# Side-chain replacements in a nanobody against restriction endonuclease subunit S

The target is restriction endonuclease subunit S from an unclassified Olsenella, possibly a single domain of it: MKIEDICTRICSGGTPKSGKAEYYENGTIPWLNTKEINFNRIQATETFITEEGLNNSSAKWIKPHAVIVAMYGATAGRVAVAETPLTTNQACCNLEVDETIADYRYIYYWGWYRFSVPFSLGCKG

The starting nanobody, numbered sequentially rather than by an antibody scheme, is: EVQLVESGGGLVQTGDSLRLSCAASGSRHRFIFAAWFRQAPGKQRELVARVFEKLPPAYADFAKVRFTISRDTAKQTVYLQMSSLRPEDTAVYYCAVPDYLDDYWGQGTQVTVSS

The predicted pose of the binder on its target:
């Protein structure tokens, strides 16, 4: 059984244009960067975006219990789980597990084991 | 509730070996999933080795040849055998177990490898 068979959605996030302060200043929408992914449960993010930033980018709301895998660079293969609704940058692969089929905790633990498998997850940037 | 206690760290010289131990206290712990991480000063922690059920252990590239993870389920203990130690292996080594409600981490054991 492949990972996509047990997920309701597999997607990357997005990055609102960094030169537009209105996409970030006073933002209340949690926005996760891959540097915050390191075998952990995400309760809060360091950065926030605004509703305008969300609506003008590929960033999108990710459900709690999604398993998030860093796709590129020095952090590639690190895994986390969302404990709260949040959005992510484009370098995160977000596995929204179908909890009627599988336990997201098992997928998260498997991510600890399969650290080097992020590029086979079918996420598109 | 699980408490993890690492031991076996210390100051050693390049080329030495060390065996780290991670003991679990509390009922019902079987180390079905367990991992060793390390964190050098000023760096993020990194995965060293892990076990999952009866699958073969998996290792980071730097650990693949020199380190061996093993379990003793009767003693509720996970080990990391480290050989041919190098100064770049200097770090605090952590045992970690993902669990149903939370992830458990030990307090760490310091390994220092002098030249």
């Amino acid at each position: 059984m492949k990972i996509e068979d047990i997920c309701t959605r597999i997607c990357s996030g997005g990055t609102p244009k960094s030169g537009k302060a209105e996409y970030y200043e006073n933002g209340t929408i949690p926005w996760l960067n891959t540097k915050e992914i390191n075998f952990n449960r995400i309760q809060a993010t360091e950065t926030f975006i605004t509703e305008e930033g969300l609506n003008n980018s590929s960033a999108k709301w990710i459900k709690p219990h999604a398993v998030i895998v860093a796709m590129y660079g020095a952090t590639a293969g690190r895994v986390a789980v969302a404990e709260t609704p949040l959005t992510t940058n484009q370098a995160c692969c977000n596995l929204e597990v179908d909890e009627t089929i599988a336990d997201y905790r098992y997928i998260y633990y498997w991510g600890w084991y399969r650290f080097s498998v992020p590029f086979s997850l079918g996420c598109k940037g | 509730e699980v408490q993890l206690v690492e031991s076996g760290g210390g100051l050693v010289q390049t080329g030495d070996s060390l065996r780290l131990s991670c003991a679990a206290s509390g009922s019902r712990h079987r180390f079905i999933f367990a991992a060793w991480f390390r964190q050098a000063p000023g760096k993020q922690r990194e995965l060293v080795a892990r076990v999952f059920e009866k699958l073969p252990p998996a290792y980071a590239d730097f650990a693949k040849v020199r380190f061996t993870i093993s379990r003793d389920t009767a003693k509720q203990t996970v080990y990391l055998q480290m050989s041919s130690l190098r100064p770049e292996d200097t770090a605090v080594y952590y045992c970690a177990v993902p669990d149903y409600l939370d992830d458990y981490w030990g307090q760490g054991t310091q390994v220092t490898v002098s030249s």

Every structure and outcome here comes from a model's prediction, not from an experiment.

## The binder's loops and the target's aromatic patch

Q: The starting binder has no reliable pose, so its contacts are unknown. What happens on changing alanine 35 to tyrosine in CDR1 and phenylalanine 52 to tyrosine in CDR2?

A: This variant is predicted to bind worse. Its placement is also uncertain, so no contact explains the result.

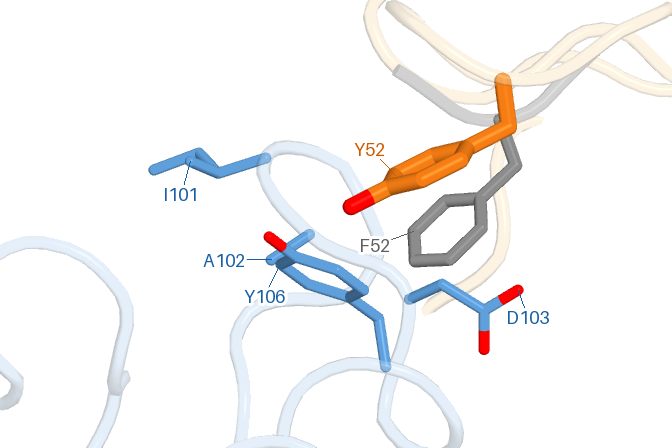
Phenylalanine 52 to tyrosine near target Ile101, Ala102, Asp103 and Tyr106, with the old binder laid onto the new pose (old side chain gray, new orange, target blue). Each close-up shows one of several predicted models, with close polar atoms joined by dashes; the text goes by what most predictions agree on, which may be fewer bonds.

Q: Again from the start, what about leucine 55 to tyrosine in CDR2?

A: The replacement is predicted to improve binding and is carried forward. Tyr55 rests against target Tyr113, and ring-to-ring packing may help settle the binder.

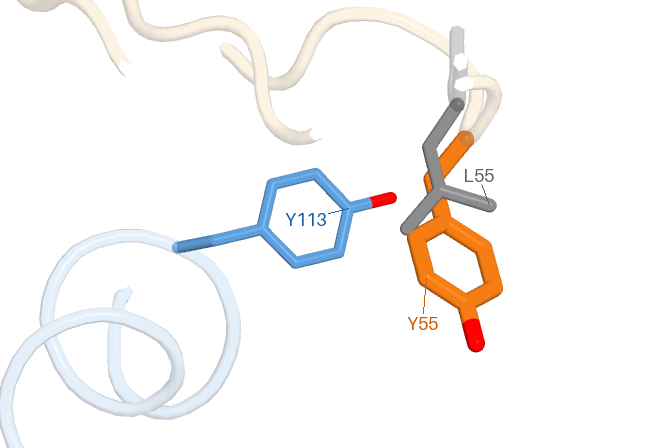
Leucine 55 to tyrosine beside target Tyr113.

Q: In CDR3, Pro98 lies against target Tyr109 and Trp112. How does proline 98 to arginine fare?

A: It is predicted to impair binding greatly, and the pose becomes unreliable. A long, charged chain probably substitutes poorly for a rigid, nonpolar ring against these aromatics.

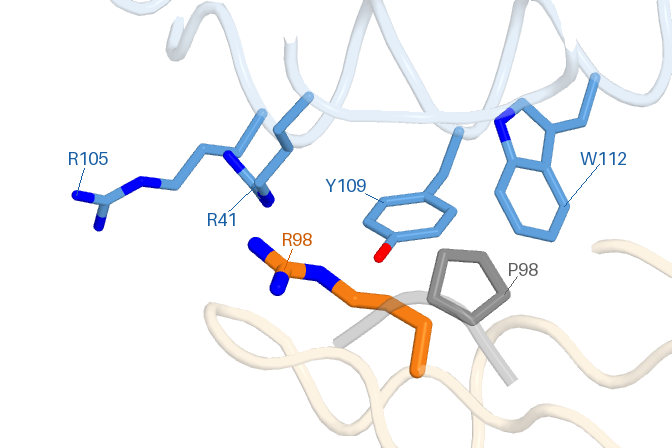
Proline 98 to arginine with target Arg41, Arg105, Tyr109 and Trp112.

Q: Binder Arg50 in CDR2 packs against target Tyr113 and hydrogen-bonds to its backbone. Binder Tyr100 in CDR3 packs and hydrogen-bonds with target Arg105, while its backbone bonds to Tyr109. What follows from arginine 50 to threonine with tyrosine 100 to glycine?

A: The pair is predicted to bind far better and becomes the best design so far. Thr50 still meets Tyr113, Gly100 only grazes Arg105 and Tyr109, and binder Asp99 loses its backbone bond to target Arg41. Smaller residues may allow closer seating, though neither can be credited alone.

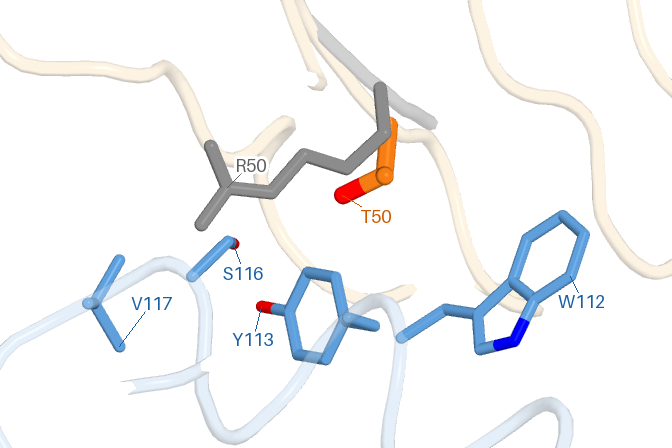
Arginine 50 to threonine with target Trp112, Tyr113, Ser116 and Val117.

Q: Binder Phe52 contacts target Tyr106, Tyr109, Trp110 and Tyr113. What does phenylalanine 52 to methionine do?

A: It is predicted to weaken binding sharply. Met52 keeps only Tyr113, suggesting that the flexible chain cannot cover the ring's footprint in this setting.

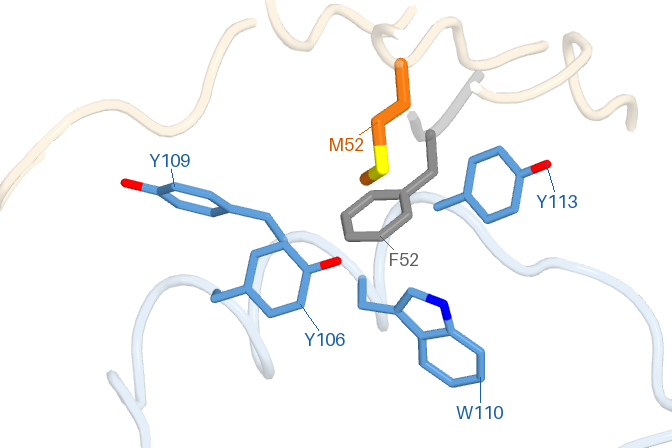
Phenylalanine 52 to methionine among target Tyr106, Tyr109, Trp110 and Tyr113.

Q: Lys54 in CDR2 makes no lasting contact with the target. Does lysine 54 to glycine matter?

A: Yes, the variant is predicted to bind far worse. Gly54 makes no lasting contact either, but binder Phe52 loses target Tyr109. Glycine may loosen the loop that positions the ring.

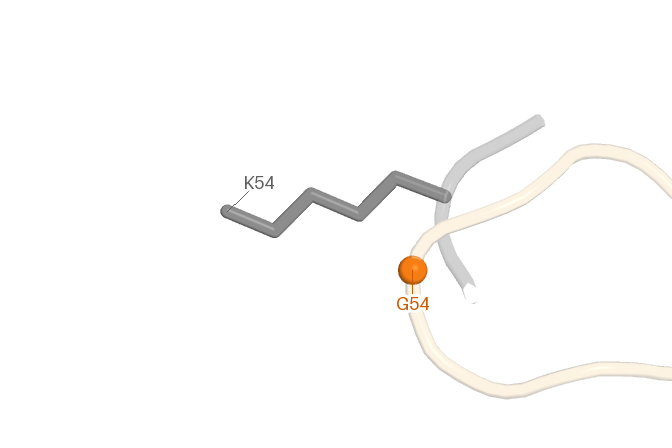
Lysine 54 to glycine, with no target residue near enough to draw.

Q: Phe33 in CDR1 touches target Tyr109 and Trp112, and Phe52 retains its aromatic partners. What about phenylalanine 33 to isoleucine with phenylalanine 52 to methionine?

A: This combination is predicted to strengthen binding, and both replacements stay. Ile33 adds target Tyr113, Met52 keeps all of phenylalanine's partners, and binder Ile32 gains Tyr106 and Tyr109. Since methionine alone fared badly, Ile33 makes the difference, perhaps by giving its neighbors room to pack.

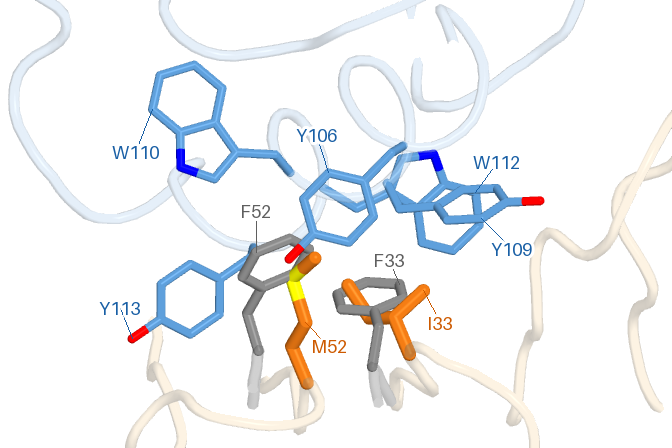
Phenylalanine 33 to isoleucine and phenylalanine 52 to methionine with target Tyr106, Tyr109, Trp110, Trp112 and Tyr113.

## CDR3 and the target's arginines

Q: In the best design so far, the backbone of Gly100 hydrogen-bonds to target Arg41 and Tyr109. What comes of glycine 100 to tryptophan?

A: The replacement is predicted to impair binding. Trp100 packs against target Arg105, with backbone bonds to it and Tyr109. Binder Asp99 gains backbone bonds to Arg41 and Tyr109, but positions 100 to 102 lose theirs to Arg41. The bulky ring seems to shift the loop.

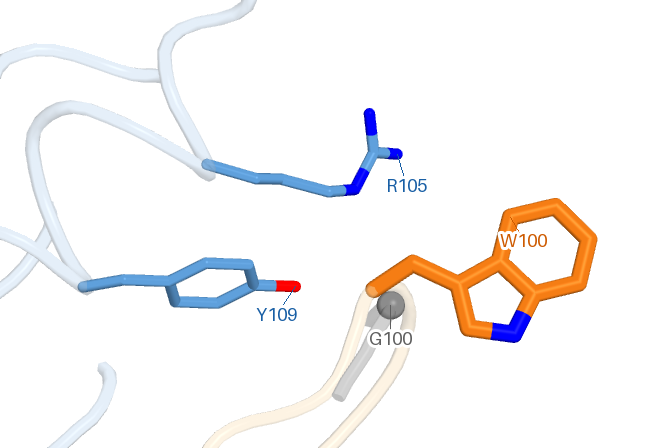
Glycine 100 to tryptophan beside target Arg105 and Tyr109.

Q: Binder Thr50 sits against target Tyr113 and Phe115, and the backbone of Leu101 bonds to target Arg41. How do threonine 50 to arginine and leucine 101 to aspartate fare together?

A: They are predicted to weaken binding. Arg50 regains its bond to the Tyr113 backbone, and Asp101 adds a salt bridge with target Arg105 and a hydrogen bond to Tyr104. However, binder Asp102 loses its backbone bond to Arg41. The new pairings may not repay the cost of stripping water from charged groups.

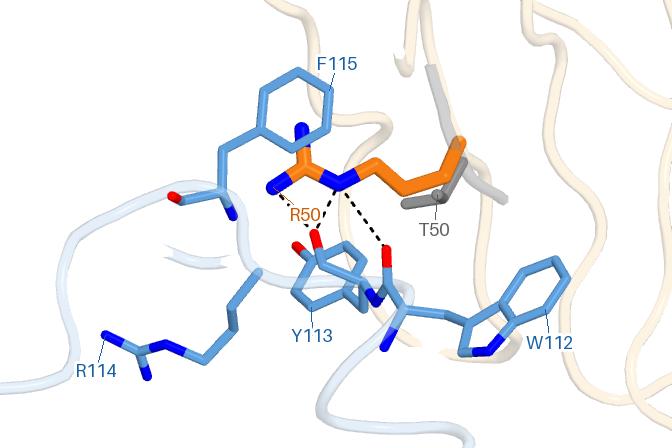
Threonine 50 to arginine with target Trp112, Tyr113, Arg114 and Phe115.

Q: Ile32 in CDR1 packs against target Tyr106 and Tyr109, and Pro98 against Tyr108, Tyr109 and Trp112. What about isoleucine 32 to glycine with proline 98 to arginine?

A: This variant is predicted to bind much worse. Gly32 has no steady partner and Arg98 keeps only Tyr109. Binder Met52 loses Tyr106 and Gly100 loses its backbone bonds, despite new contacts from binder Gln44 and Leu101. Lost nonpolar packing is the likely cause.

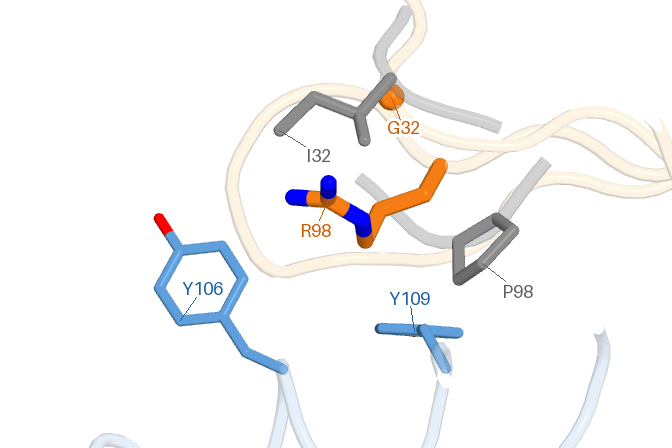
Proline 98 to arginine and isoleucine 32 to glycine near target Tyr106 and Tyr109, with the old binder laid onto the new pose.

Q: Binder Asp102 bonds to target Arg41 through its backbone. What does aspartate 102 to tyrosine do?

A: It is predicted to impair binding. The pose changes, and Tyr102 merely brushes target Arg41 and Gln43. A small acidic residue may suit this positively charged spot better.

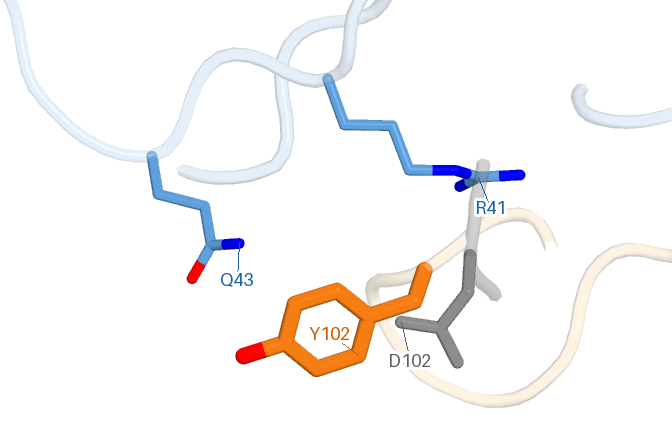
Aspartate 102 to tyrosine near target Arg41 and Gln43.

## CDR2, CDR3 and the end of the target's helix

Q: Ala58 in CDR2 touches target Tyr113. Asp103 in CDR3 packs against target Arg41 and Tyr108, forming a salt bridge with the first and a hydrogen bond with the second. What follows from alanine 58 to leucine with aspartate 103 to asparagine?

A: The pair is predicted to weaken binding severely, leaving no dependable pose. Crowding at 58 or the lost charge at 103 could be responsible.

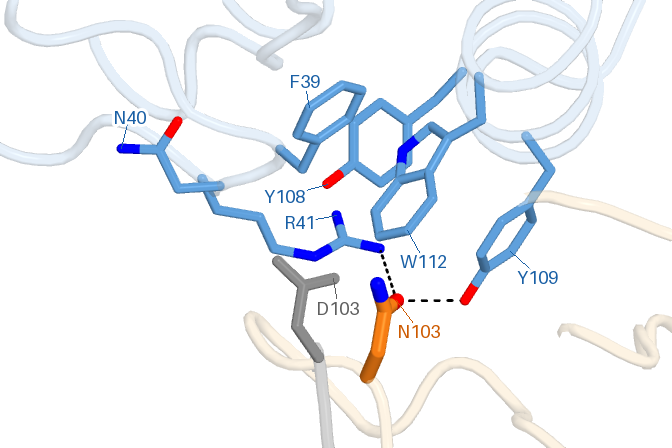
Aspartate 103 to asparagine with target Phe39, Asn40, Arg41, Tyr108, Tyr109 and Trp112.

Q: With Thr50 against target Tyr113 and Phe115, what about threonine 50 to alanine?

A: The variant is predicted to bind far worse. Ala50 only skims target Trp112 and Tyr113. Binder Arg45 gains a bond to the target's Asn38 backbone, but binder Ile32 and Met52 lose Tyr109, and Asp102 loses its bond to Arg41. Alanine probably underfills the space.

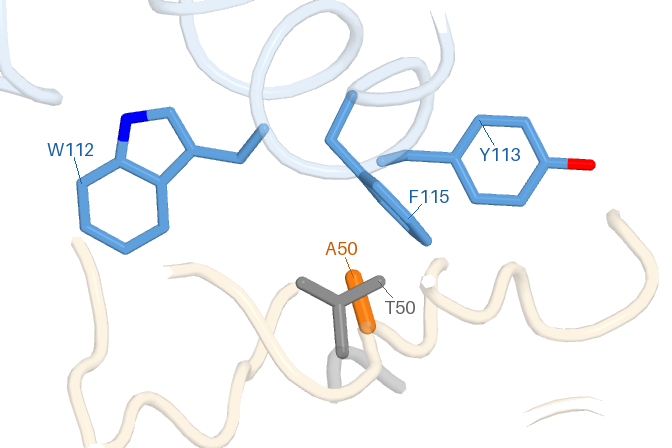
Threonine 50 to alanine with target Trp112, Tyr113 and Phe115.

Q: Binder Ile32 meets target Tyr106 and Tyr109, and Ala58 meets Tyr113. How does isoleucine 32 to lysine with alanine 58 to isoleucine fare?

A: The replacements are predicted to impair binding heavily, and no reliable pose remains. Either a charge on the aromatic patch or extra bulk at 58 might explain it.

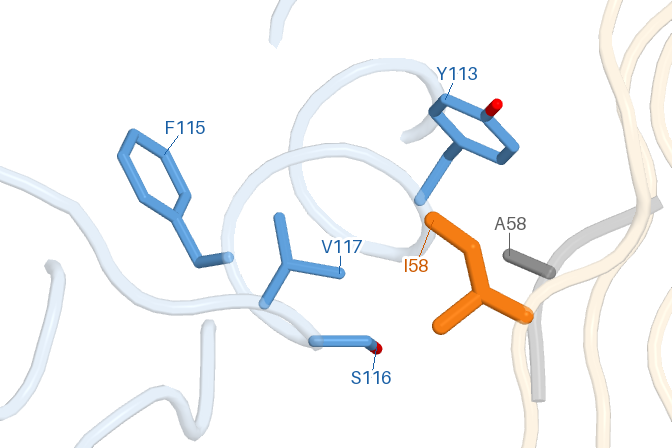
Alanine 58 to isoleucine with target Tyr113, Phe115, Ser116 and Val117.

Q: Tyr59 in CDR2 grazes target Phe115 and Ser116, and Leu101 bonds to Arg41 through its backbone. What about tyrosine 59 to phenylalanine with leucine 101 to phenylalanine?

A: Predicted binding is about the same, so neither is kept. Phe59 has no steady contact, while Phe101 keeps the backbone bond and leans on target Arg105. Both positions may be tolerant, or their effects may cancel.

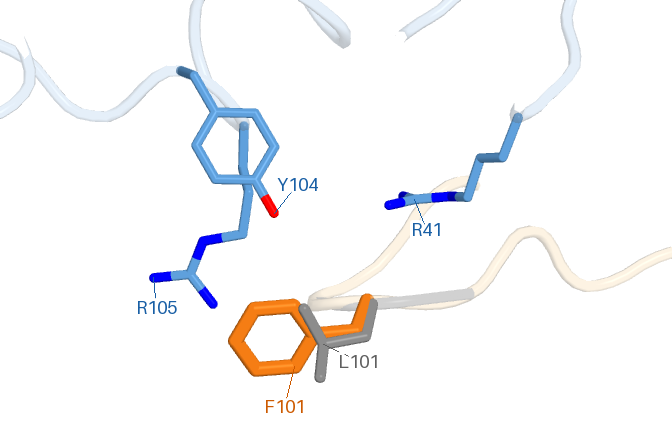
Leucine 101 to phenylalanine with target Arg41, Tyr104 and Arg105.

Q: Ala58 still rests on target Tyr113. What does alanine 58 to arginine do?

A: It is predicted to weaken binding greatly. Arg58 keeps Tyr113, and binder Arg45 and Asp103 gain contacts, but binder Ile32 loses target Tyr106 and Tyr109, and Met52 loses Tyr109. The long chain may lever the binder off that patch.

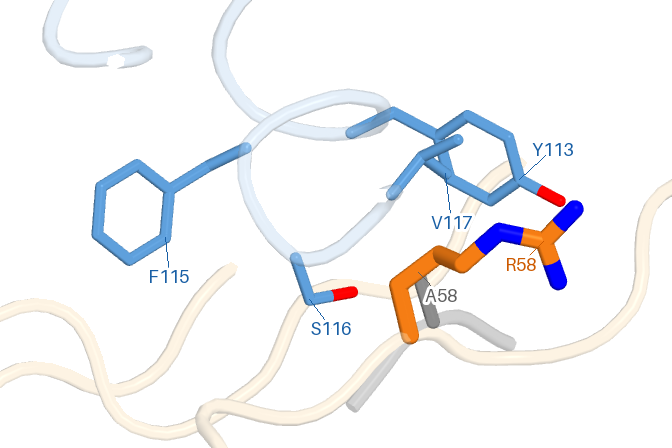
Alanine 58 to arginine with target Tyr113, Phe115, Ser116 and Val117.

Q: Ala96 in CDR3 touches target Trp112. What comes of alanine 96 to methionine?

A: This variant is predicted to bind far worse, with no trustworthy pose. There is probably too little room beside the tryptophan.

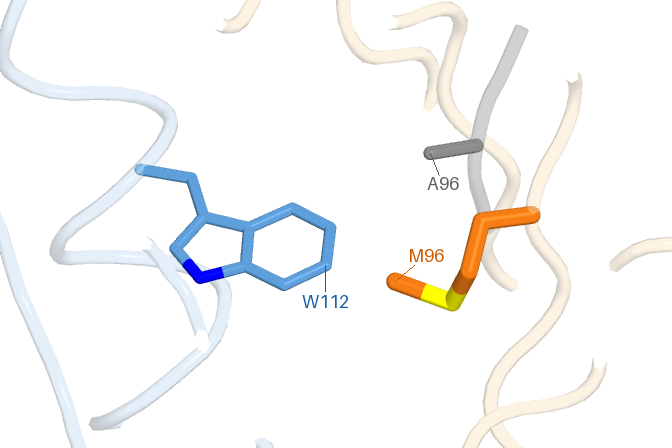
Alanine 96 to methionine beside target Trp112.

## What this target wants

The best design overall carries Ile33, Thr50, Met52, Tyr55 and Gly100. It has a confident modelled interface and is predicted to bind far better than the start: EVQLVESGGGLVQTGDSLRLSCAASGSRHRFIIAAWFRQAPGKQRELVATVMEKYPPAYADFAKVRFTISRDTAKQTVYLQMSSLRPEDTAVYYCAVPDGLDDYWGQGTQVTVSS

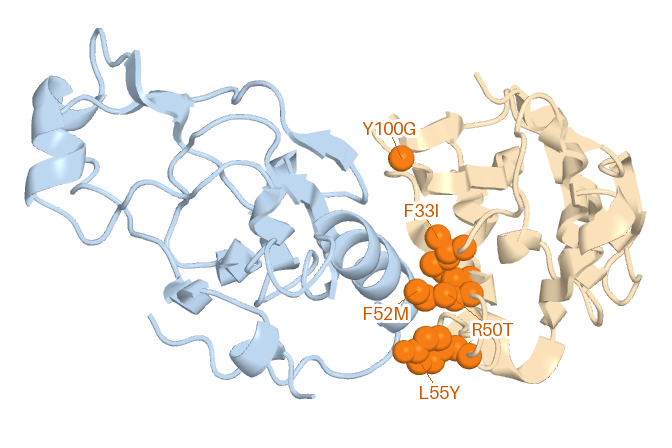
The final complex, with the target pale blue, the binder pale orange and side chains that differ from the start as orange spheres.

The predictions favor close nonpolar packing over the target's helical Tyr106, Tyr109, Trp110, Trp112 and Tyr113. The binder supplies isoleucines at 32 and 33, tyrosine at 55, proline at 98 and methionine at 52, the last favored only alongside Ile33. Position 50 suits a compact threonine, while 58 and 96 appear to need something as small as alanine. Framework Phe37, Leu47, Ala60 and Trp105 extend the cover over target Phe39, Trp112 and Phe115.

At target Arg41, the predictions favor backbone hydrogen bonds from binder positions 100 to 102, with glycine at 100 and aspartate at 102, plus a salt bridge from Asp103. They disfavor bulk at 58, 96, 100 and 102, long charged chains against the aromatic patch, alanine at 50 and glycine at 54.